# Reshaping a minibinder against HybG

The binder covers a largely hydrophobic surface of strands, loops and a stretch of helix on HybG, a bacterial hydrogenase maturation factor. It is a 93-residue helical minibinder that meets this surface with its first and third helices. Every effect reported here rests on scoring a predicted interface, so structures and outcomes alike are computed, not measured.

Target: MCIGVPGQVVSVGESAHHLAQVDVCGVRRDVNIMLVCESEPAALPGQWVLVHVGFAMSVIDEEEALATLEALRELDMDFTEPQR

Starting binder: SEEEEREIIAYYKDFSKRFDELAEEFAEEGLSDEEFMDAVLDLIDEVAEEHGNPEFLREFGRDLKENDADEFLLEYRIMKKMKKAEKEAAANQ

Folding the sequences together gives this model.
């Protein structure tokens, strides 16, 4: 079973690098968008993606993203602080 | 190049599947974050070897090790909490 973490795309870098900055629970991360950028990478900012091991695996709608984040909060996950 | 990108995607699909299996196994056994991370670092190299270990995959694996460790630990901690919740739900039946 794959557990993706929802994040909202903030910006897309230069296309040759296939990286986007994604806000995951208030933490901005570089995420590889190679799997989801085939059509319109410039349309990604503002959209939600599932992030798994450094890649955006799929674009998801906001209701699905928020429901997933709520489920993770019910597991007592704290995403706003560094994980050591 | 498009060929290298296709091979990176193939590598990622294999690595991510085995990452999930590793995280589930380690979470079930209750192994530490440090033990899990050591195993992930080895897995990155192992999958690259299985894909022929070309220079661009070695570089890609190095980037994973340097840039994504916090993500690996986040996902492992999620798996541990899910396994704990599953065991508690089953015990309450």
């Amino acid at each position: 079973m794959c557990i993706g973490v929802p994040g909202q795309v903030v910006s897309v870098g230069e296309s040759a690098h296939h990286l986007a900055q994604v806000d995951v629970c208030g933490v901005r991360r570089d995420v590889n968008i190679m799997l989801v950028c085939e059509s319109e990478p410039a349309a990604l900012p503002g959209q939600w993606v599932l992030v798994h091991v450094g890649f955006a695996m799929s674009v998801i709608d906001e209701e699905e993203a928020l429901a997933t984040l709520e489920a993770l909060r019910e597991l007592d996950m704290d995403f706003t602080e560094p994980q050591r | 190049s498009e060929e290298e990108e296709r091979e990176i995607i193939a590598y990622y699909k294999d690595f991510s599947k085995r990452f999930d299996e590793l995280a589930e196994e380690f979470a079930e056994e209750g192994l530490s974050d440090e033990e899990f991370m050591d195993a992930v670092l080895d897995l990155i190299d192992e999958v690259a070897e299985e894909h022929g270990n070309p220079e661009f995959l070695r570089e890609f694996g190095r980037d994973l090790k340097e840039n994504d460790a916090d993500e690996f630990l986040l996902e492992y901690r999620i798996m541990k909490k899910m396994k704990k919740a599953e065991k508690e739900a089953a015990a309450n039946q």

Each mutant is made from and compared with the parent, the best design so far. Residues belong to the binder unless marked as the target's.

1. What do Tyr12Phe and Ile78Val do? Tyr12 lies against target Leu35, Val53 and Phe55 and hydrogen-bonds to the target His52 backbone, while Ile78 touches target Ile3, Leu72 and Met77. The mutant is inferior by the score. Phe12 keeps its packing but loses the bond, and the shorter Val78 misses target Leu72; either loss could contribute.

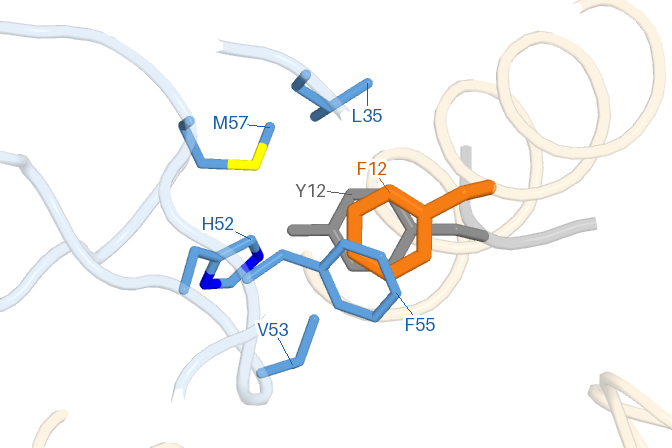
Tyr12Phe, with the old side chain gray, the new one orange, and target Leu35, His52, Val53, Phe55 and Met57 blue. Dashes in these pictures mark polar contacts in a single prediction; a bond that most other predictions lack is treated as absent in the text.

2. How do Glu5Phe, Ile9Trp and Leu74Val fare? Glu5 hydrogen-bonds to target His18, Ile9 touches target Met34 and Leu35, and Leu74 meets target Phe79. By the score, this mutant is far inferior. It cannot be placed reliably on HybG, so crowding by the two large rings is only a guess.

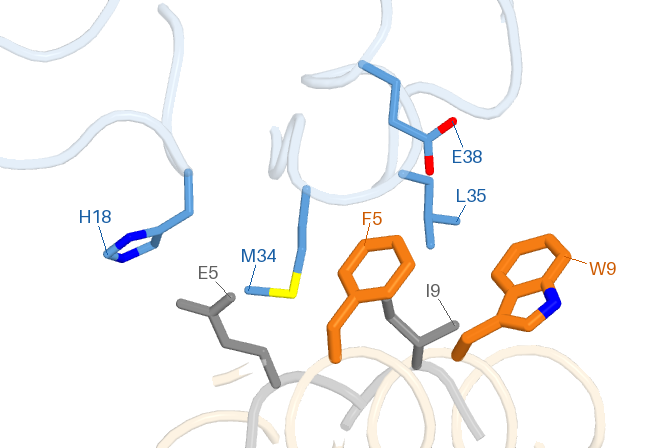
Glu5Phe and Ile9Trp near target His18, Met34 and Leu35.

3. What about Asp70Glu, Glu71Leu and Ala85Arg? Asp70 grazes target Arg29, Glu71 forms a salt bridge with it, and Ala85 hardly reaches target Leu75. The combination is superior by the score and becomes the parent. The longer Glu70 takes over the bridge, Leu71 nestles against target Val24 and Arg29, and Arg85 rests on target Leu75. Adding packing while preserving the charge pair probably helps, though no single substitution can be credited.

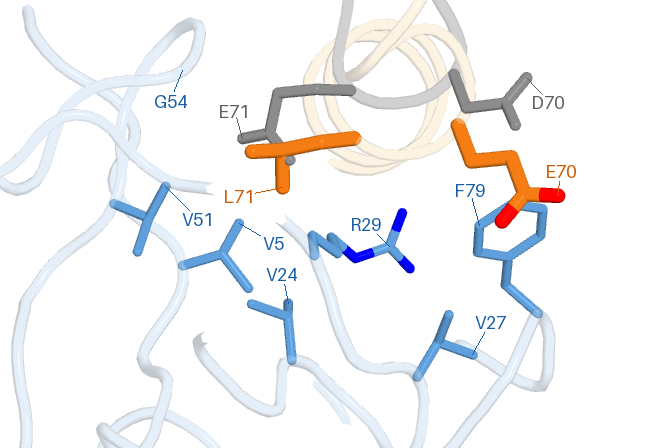
Glu71Leu and Asp70Glu with target residues including Val24 and Arg29.

4. Do Glu7Leu and Leu43Ala matter? Neither original residue has a lasting contact with HybG. The mutant proves superior by the score, and both substitutions carry forward. The new residues also stay off the target, so contacts do not explain the gain.

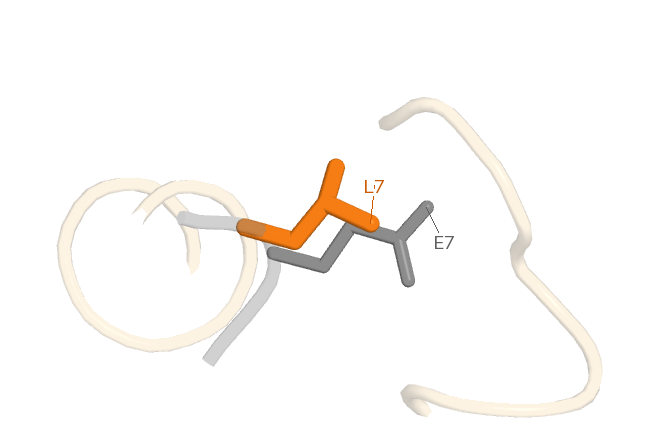
Glu7Leu, with no target residue close enough to show.

5. What follows from Glu5Met and Asn67Ile? Glu5 bonds to target His18 and touches target Met34, while Asn67 has no regular partner. The result is inferior by the score. Met5 retains only the Met34 contact, and Ile67 brushes target Asp30. The lost hydrogen bond is a plausible cause.

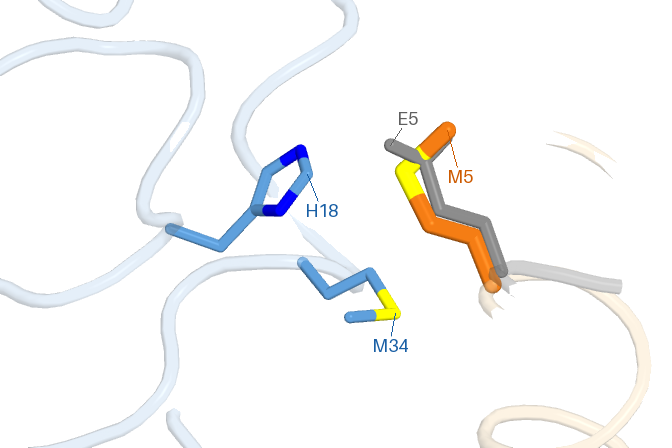
Glu5Met beside target His18 and Met34.

6. What happens with Ser1Gly and Val47Thr? Ser1, at the chain's tip, and Val47, in the second helix, lie outside the interface. The score is essentially unchanged, and the parent stays. Neither replacement engages HybG, which may be why.

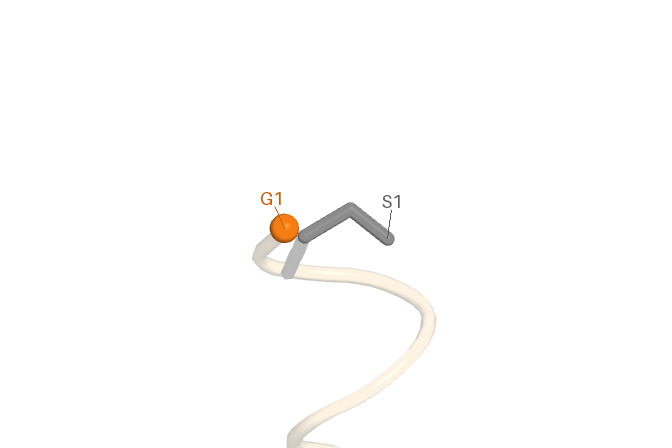
Ser1Gly, with no target residue nearby.

7. How do Glu70Asn, Phe72Leu and Leu74Val compare? Glu70 pairs with target Arg29, Phe72 touches target Val53, and Leu74 spans target Val5 and Phe79. The score marks this mutant inferior. Leu72 keeps its contact, but neutral Asn70 gives up the salt bridge and Val74 no longer reaches target Val5. Lost charge and lost reach may both count.

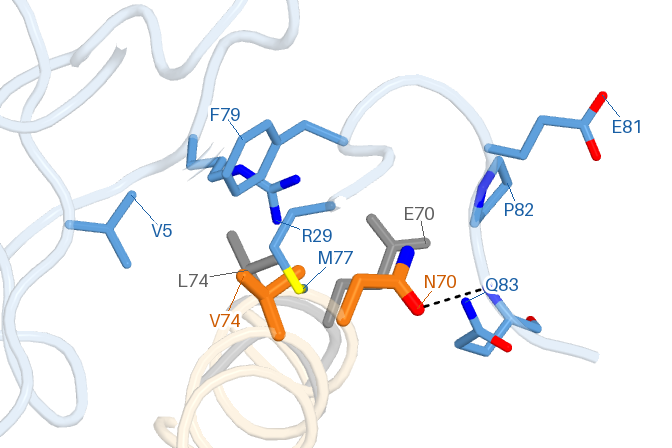
Leu74Val and Glu70Asn near target Val5, Arg29 and Phe79.

8. What comes of pairing Asn67Ile with Ala69Ser? Neither Asn67 nor Ala69 consistently meets the target. This pair is inferior by the score. Ile67 only skims target Asp30 and Ser69 finds no partner, leaving the cause unclear.

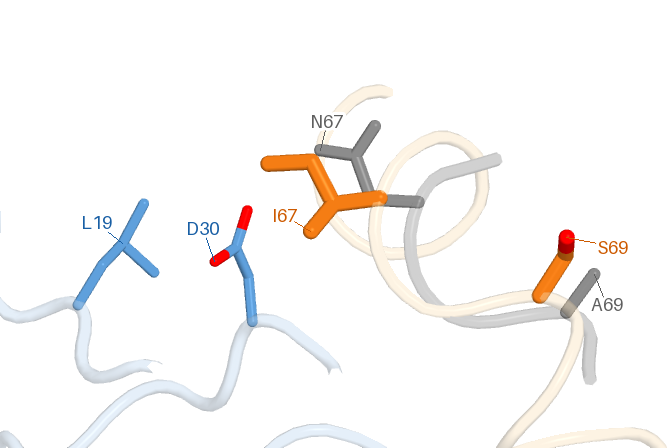
Asn67Ile and Ala69Ser with target Leu19 and Asp30.

9. What if Leu71Val accompanies Leu74Phe? Leu71 sits against target Val24 and Arg29, and Leu74 against target Val5 and Phe79. By the score, the mutant is inferior. Val71 trades target Val24 for Phe79, while Phe74 adds target Met77. Two leucines may simply fit here better, and valine, which branches close to the backbone, generally suits helices less well.

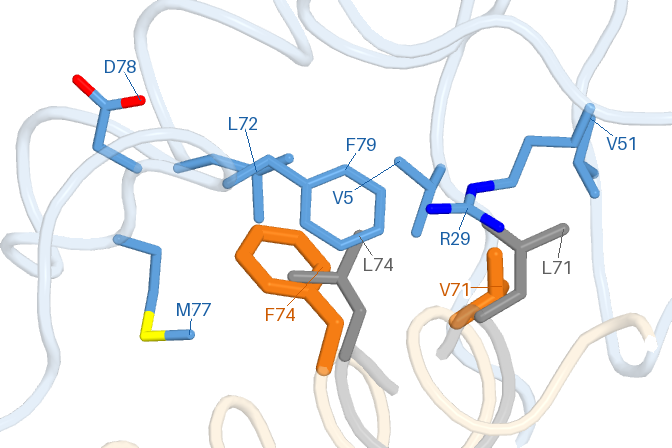
Leu74Phe and Leu71Val among target Val5, Arg29, Met77 and Phe79.

10. What is the effect of Ile8Gln and Phe72Tyr? Ile8 contacts target Met34 and Phe55, and Phe72 contacts target Val53. The mutant comes out inferior by the score. Gln8 leaves target Phe55 and scarcely meets Met34, while Tyr72 stays on target Val53. Both substitutions bring polar groups to a greasy surface, which probably repays them poorly for shedding water.

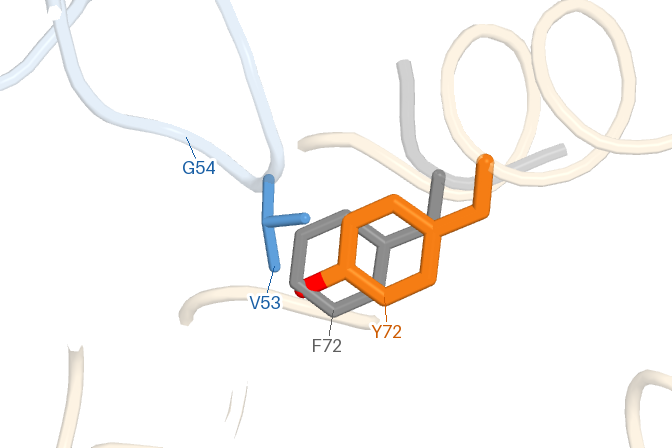
Phe72Tyr beside target Val53 and Gly54.

11. Where do Ile78Leu and Lys81Leu lead? Ile78 touches target Ile3, Leu72 and Met77; Lys81 lies along target Leu75 and Met77 and bonds to the target Asp76 backbone. They give a design inferior by the score. Leu78 keeps only target Leu72, and Leu81, whose side chain cannot hydrogen-bond, shifts to target Phe79. Thinner coverage of this patch is a likely reason.

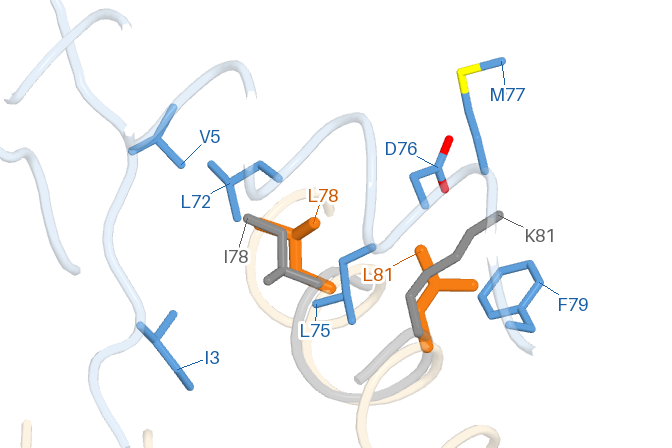
Ile78Leu and Lys81Leu near target Leu72, Asp76, Met77 and Phe79.

12. How does the design respond to Tyr12Ile and Arg85Lys? Besides packing, Tyr12 bonds to the backbone of target His52, and Arg85 to that of target Glu74. The mutant is about level by the score, so the parent remains. Both bonds disappear, but Ile12 still covers target Leu35, Val53 and Phe55, and Lys85 still meets target Leu75. Packing may matter more than these bonds, though contacts also shift elsewhere.

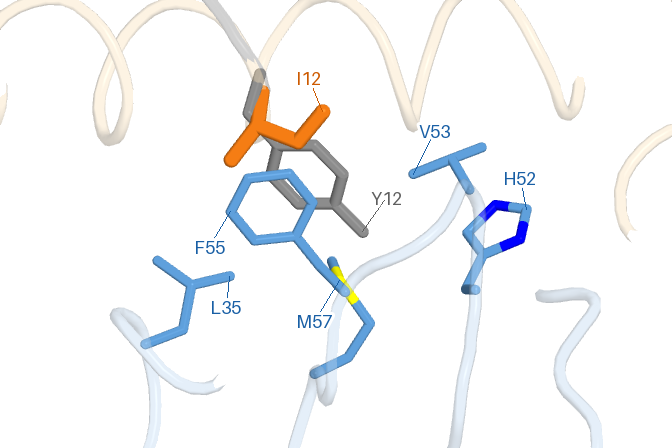
Tyr12Ile with target Leu35, His52, Val53 and Phe55.

13. And Arg85Lys together with Ala43Leu? Arg85 engages target Glu74 and Leu75, whereas Ala43 is off the interface. This version is inferior by the score. Lys85 preserves both contacts and Leu43 makes none. Since Lys85 is tolerated in the previous mutant, suspicion falls on Leu43, perhaps acting through the binder's own fold.

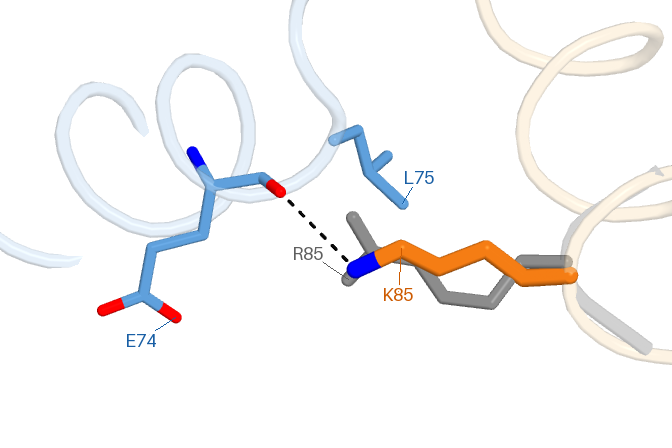
Arg85Lys beside target Glu74 and Leu75.

14. What do Glu5Lys and Glu70Asp change? Glu5 hydrogen-bonds to target His18, and Glu70 bridges to target Arg29. The score rates the mutant inferior. Lys5 touches only target Met34, and Asp70, still negative but one carbon shorter, barely reaches target Arg29. Either broken link could be responsible, and the bridge appears to need length as well as charge.

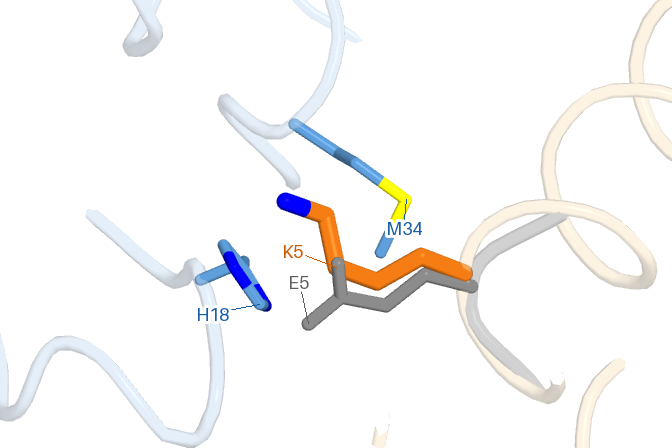
Glu5Lys near target His18 and Met34.

15. How about Leu64His and Asp68Ser? Leu64 leans on target Phe55, and Asp68 on target Gly54. Superior by the score, this mutant becomes the parent. His64 contacts target Gly54 and Phe55 and hydrogen-bonds to the target Val53 backbone, while Ser68 only grazes Gly54. A ring that both packs and bonds plausibly suits this loop, although Ser68 may share the credit.

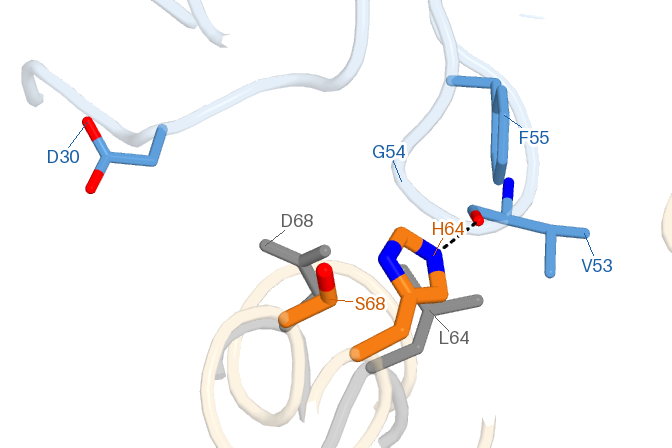
Leu64His and Asp68Ser with target Val53, Gly54 and Phe55.

16. Do Arg77Asn and Ile78Phe shift the balance? In this parent, Arg77 touches target Met77 and Ile78 touches target Leu72. The score hardly moves, and neither substitution is kept. Phe78 spreads across target Ile3, Leu72 and Leu75, while Asn77 loses contact, so gain and loss may cancel.

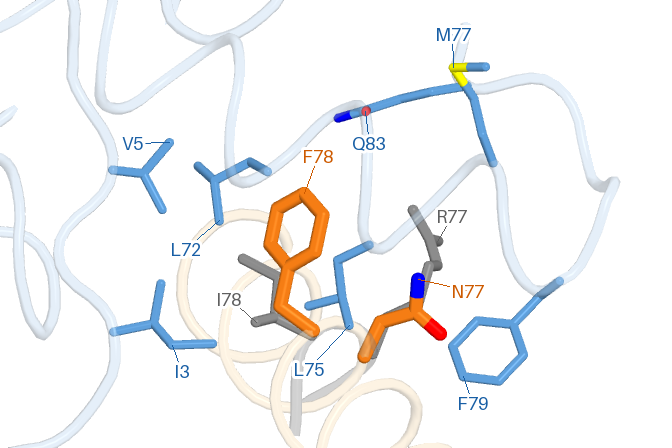
Ile78Phe and Arg77Asn near target Ile3, Leu72, Leu75 and Met77.

17. What results from Phe19Met and Glu75Ala? Phe19 rests on target Val53, and Glu75 hydrogen-bonds to both target His52 and the Val53 backbone. The mutant is far inferior by the score, and no trustworthy arrangement of the complex emerges. Alanine cannot make glutamate's bonds, which suggests a lost anchor, but Met19 may also contribute.

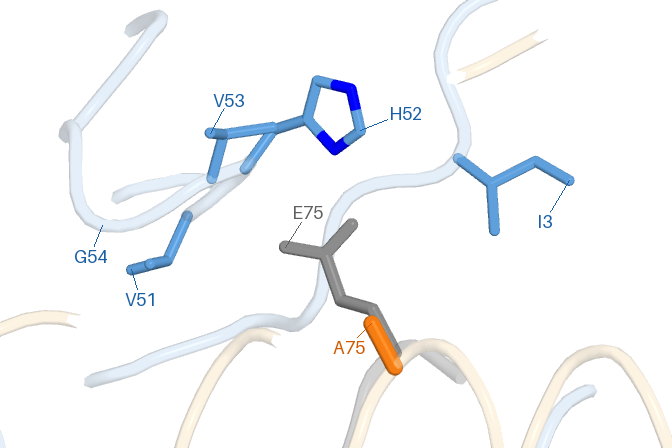
Glu75Ala laid onto the parent's pose, with target His52, Val53 and Gly54.

18. What does combining Ser1Gly with Asn67Ile do? Neither Ser1 nor Asn67 holds a stable target contact. The pair is superior by the score and is kept. Gly1 remains free and Ile67 just brushes target Leu19 and Asp30, too little to explain the gain. Asn67Ile also appears in two inferior mutants, so the accompanying substitutions or the changed parent probably matter.

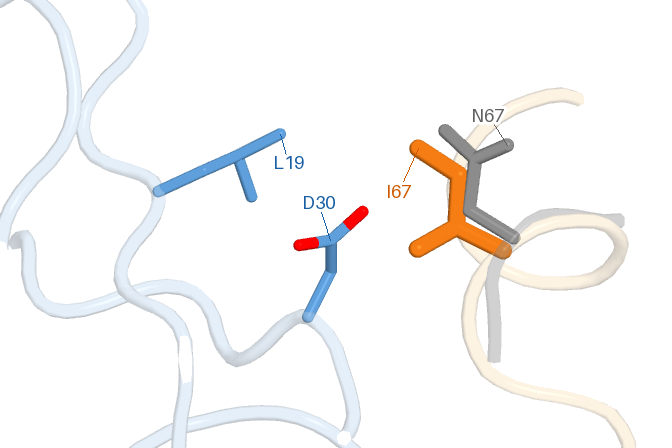
Asn67Ile beside target Leu19 and Asp30.

This last mutant is the best overall, far superior to the start by the score, with a confidently predicted interface. It carries Ser1Gly, Glu7Leu, Leu43Ala, Leu64His, Asn67Ile, Asp68Ser, Asp70Glu, Glu71Leu and Ala85Arg.

Final binder: GEEEERLIIAYYKDFSKRFDELAEEFAEEGLSDEEFMDAVLDAIDEVAEEHGNPEFLREFGRDHKEISAELFLLEYRIMKKMKKREKEAAANQ

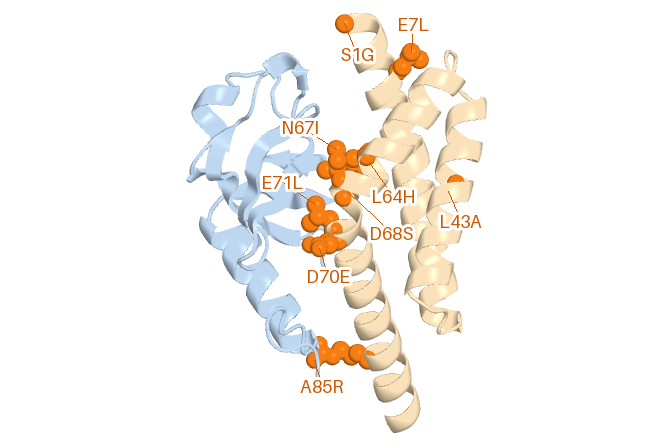
The final complex, with the target pale blue, the binder pale orange and side chains that differ from the start as orange spheres.

What, then, does HybG want from a binder? The predictions favor hydrophobic cover for target Met34, Leu35, Val53 and Phe55, supplied by Ile8, Ile9, Tyr12 and the phenylalanines at 15, 19, 60 and 72. They also favor polar partners for the target's His52 to Phe55 loop, notably Glu75 and His64.

Along the third helix, the favored pattern is a glutamate at 70 to reach target Arg29, leucines at 71 and 74, a sizable hydrophobic residue at 78, and long basic side chains at 81 and 85. Away from the interface, alanine seems preferable to leucine at 43.

The predictions argue against bulky rings at 5 and 9, polar groups at 8 and 72, shorter side chains at 70, 71 and 74, and giving up Glu5 or, especially, Phe19 and Glu75 together. Every mutant combines substitutions, so each single-position preference remains an inference.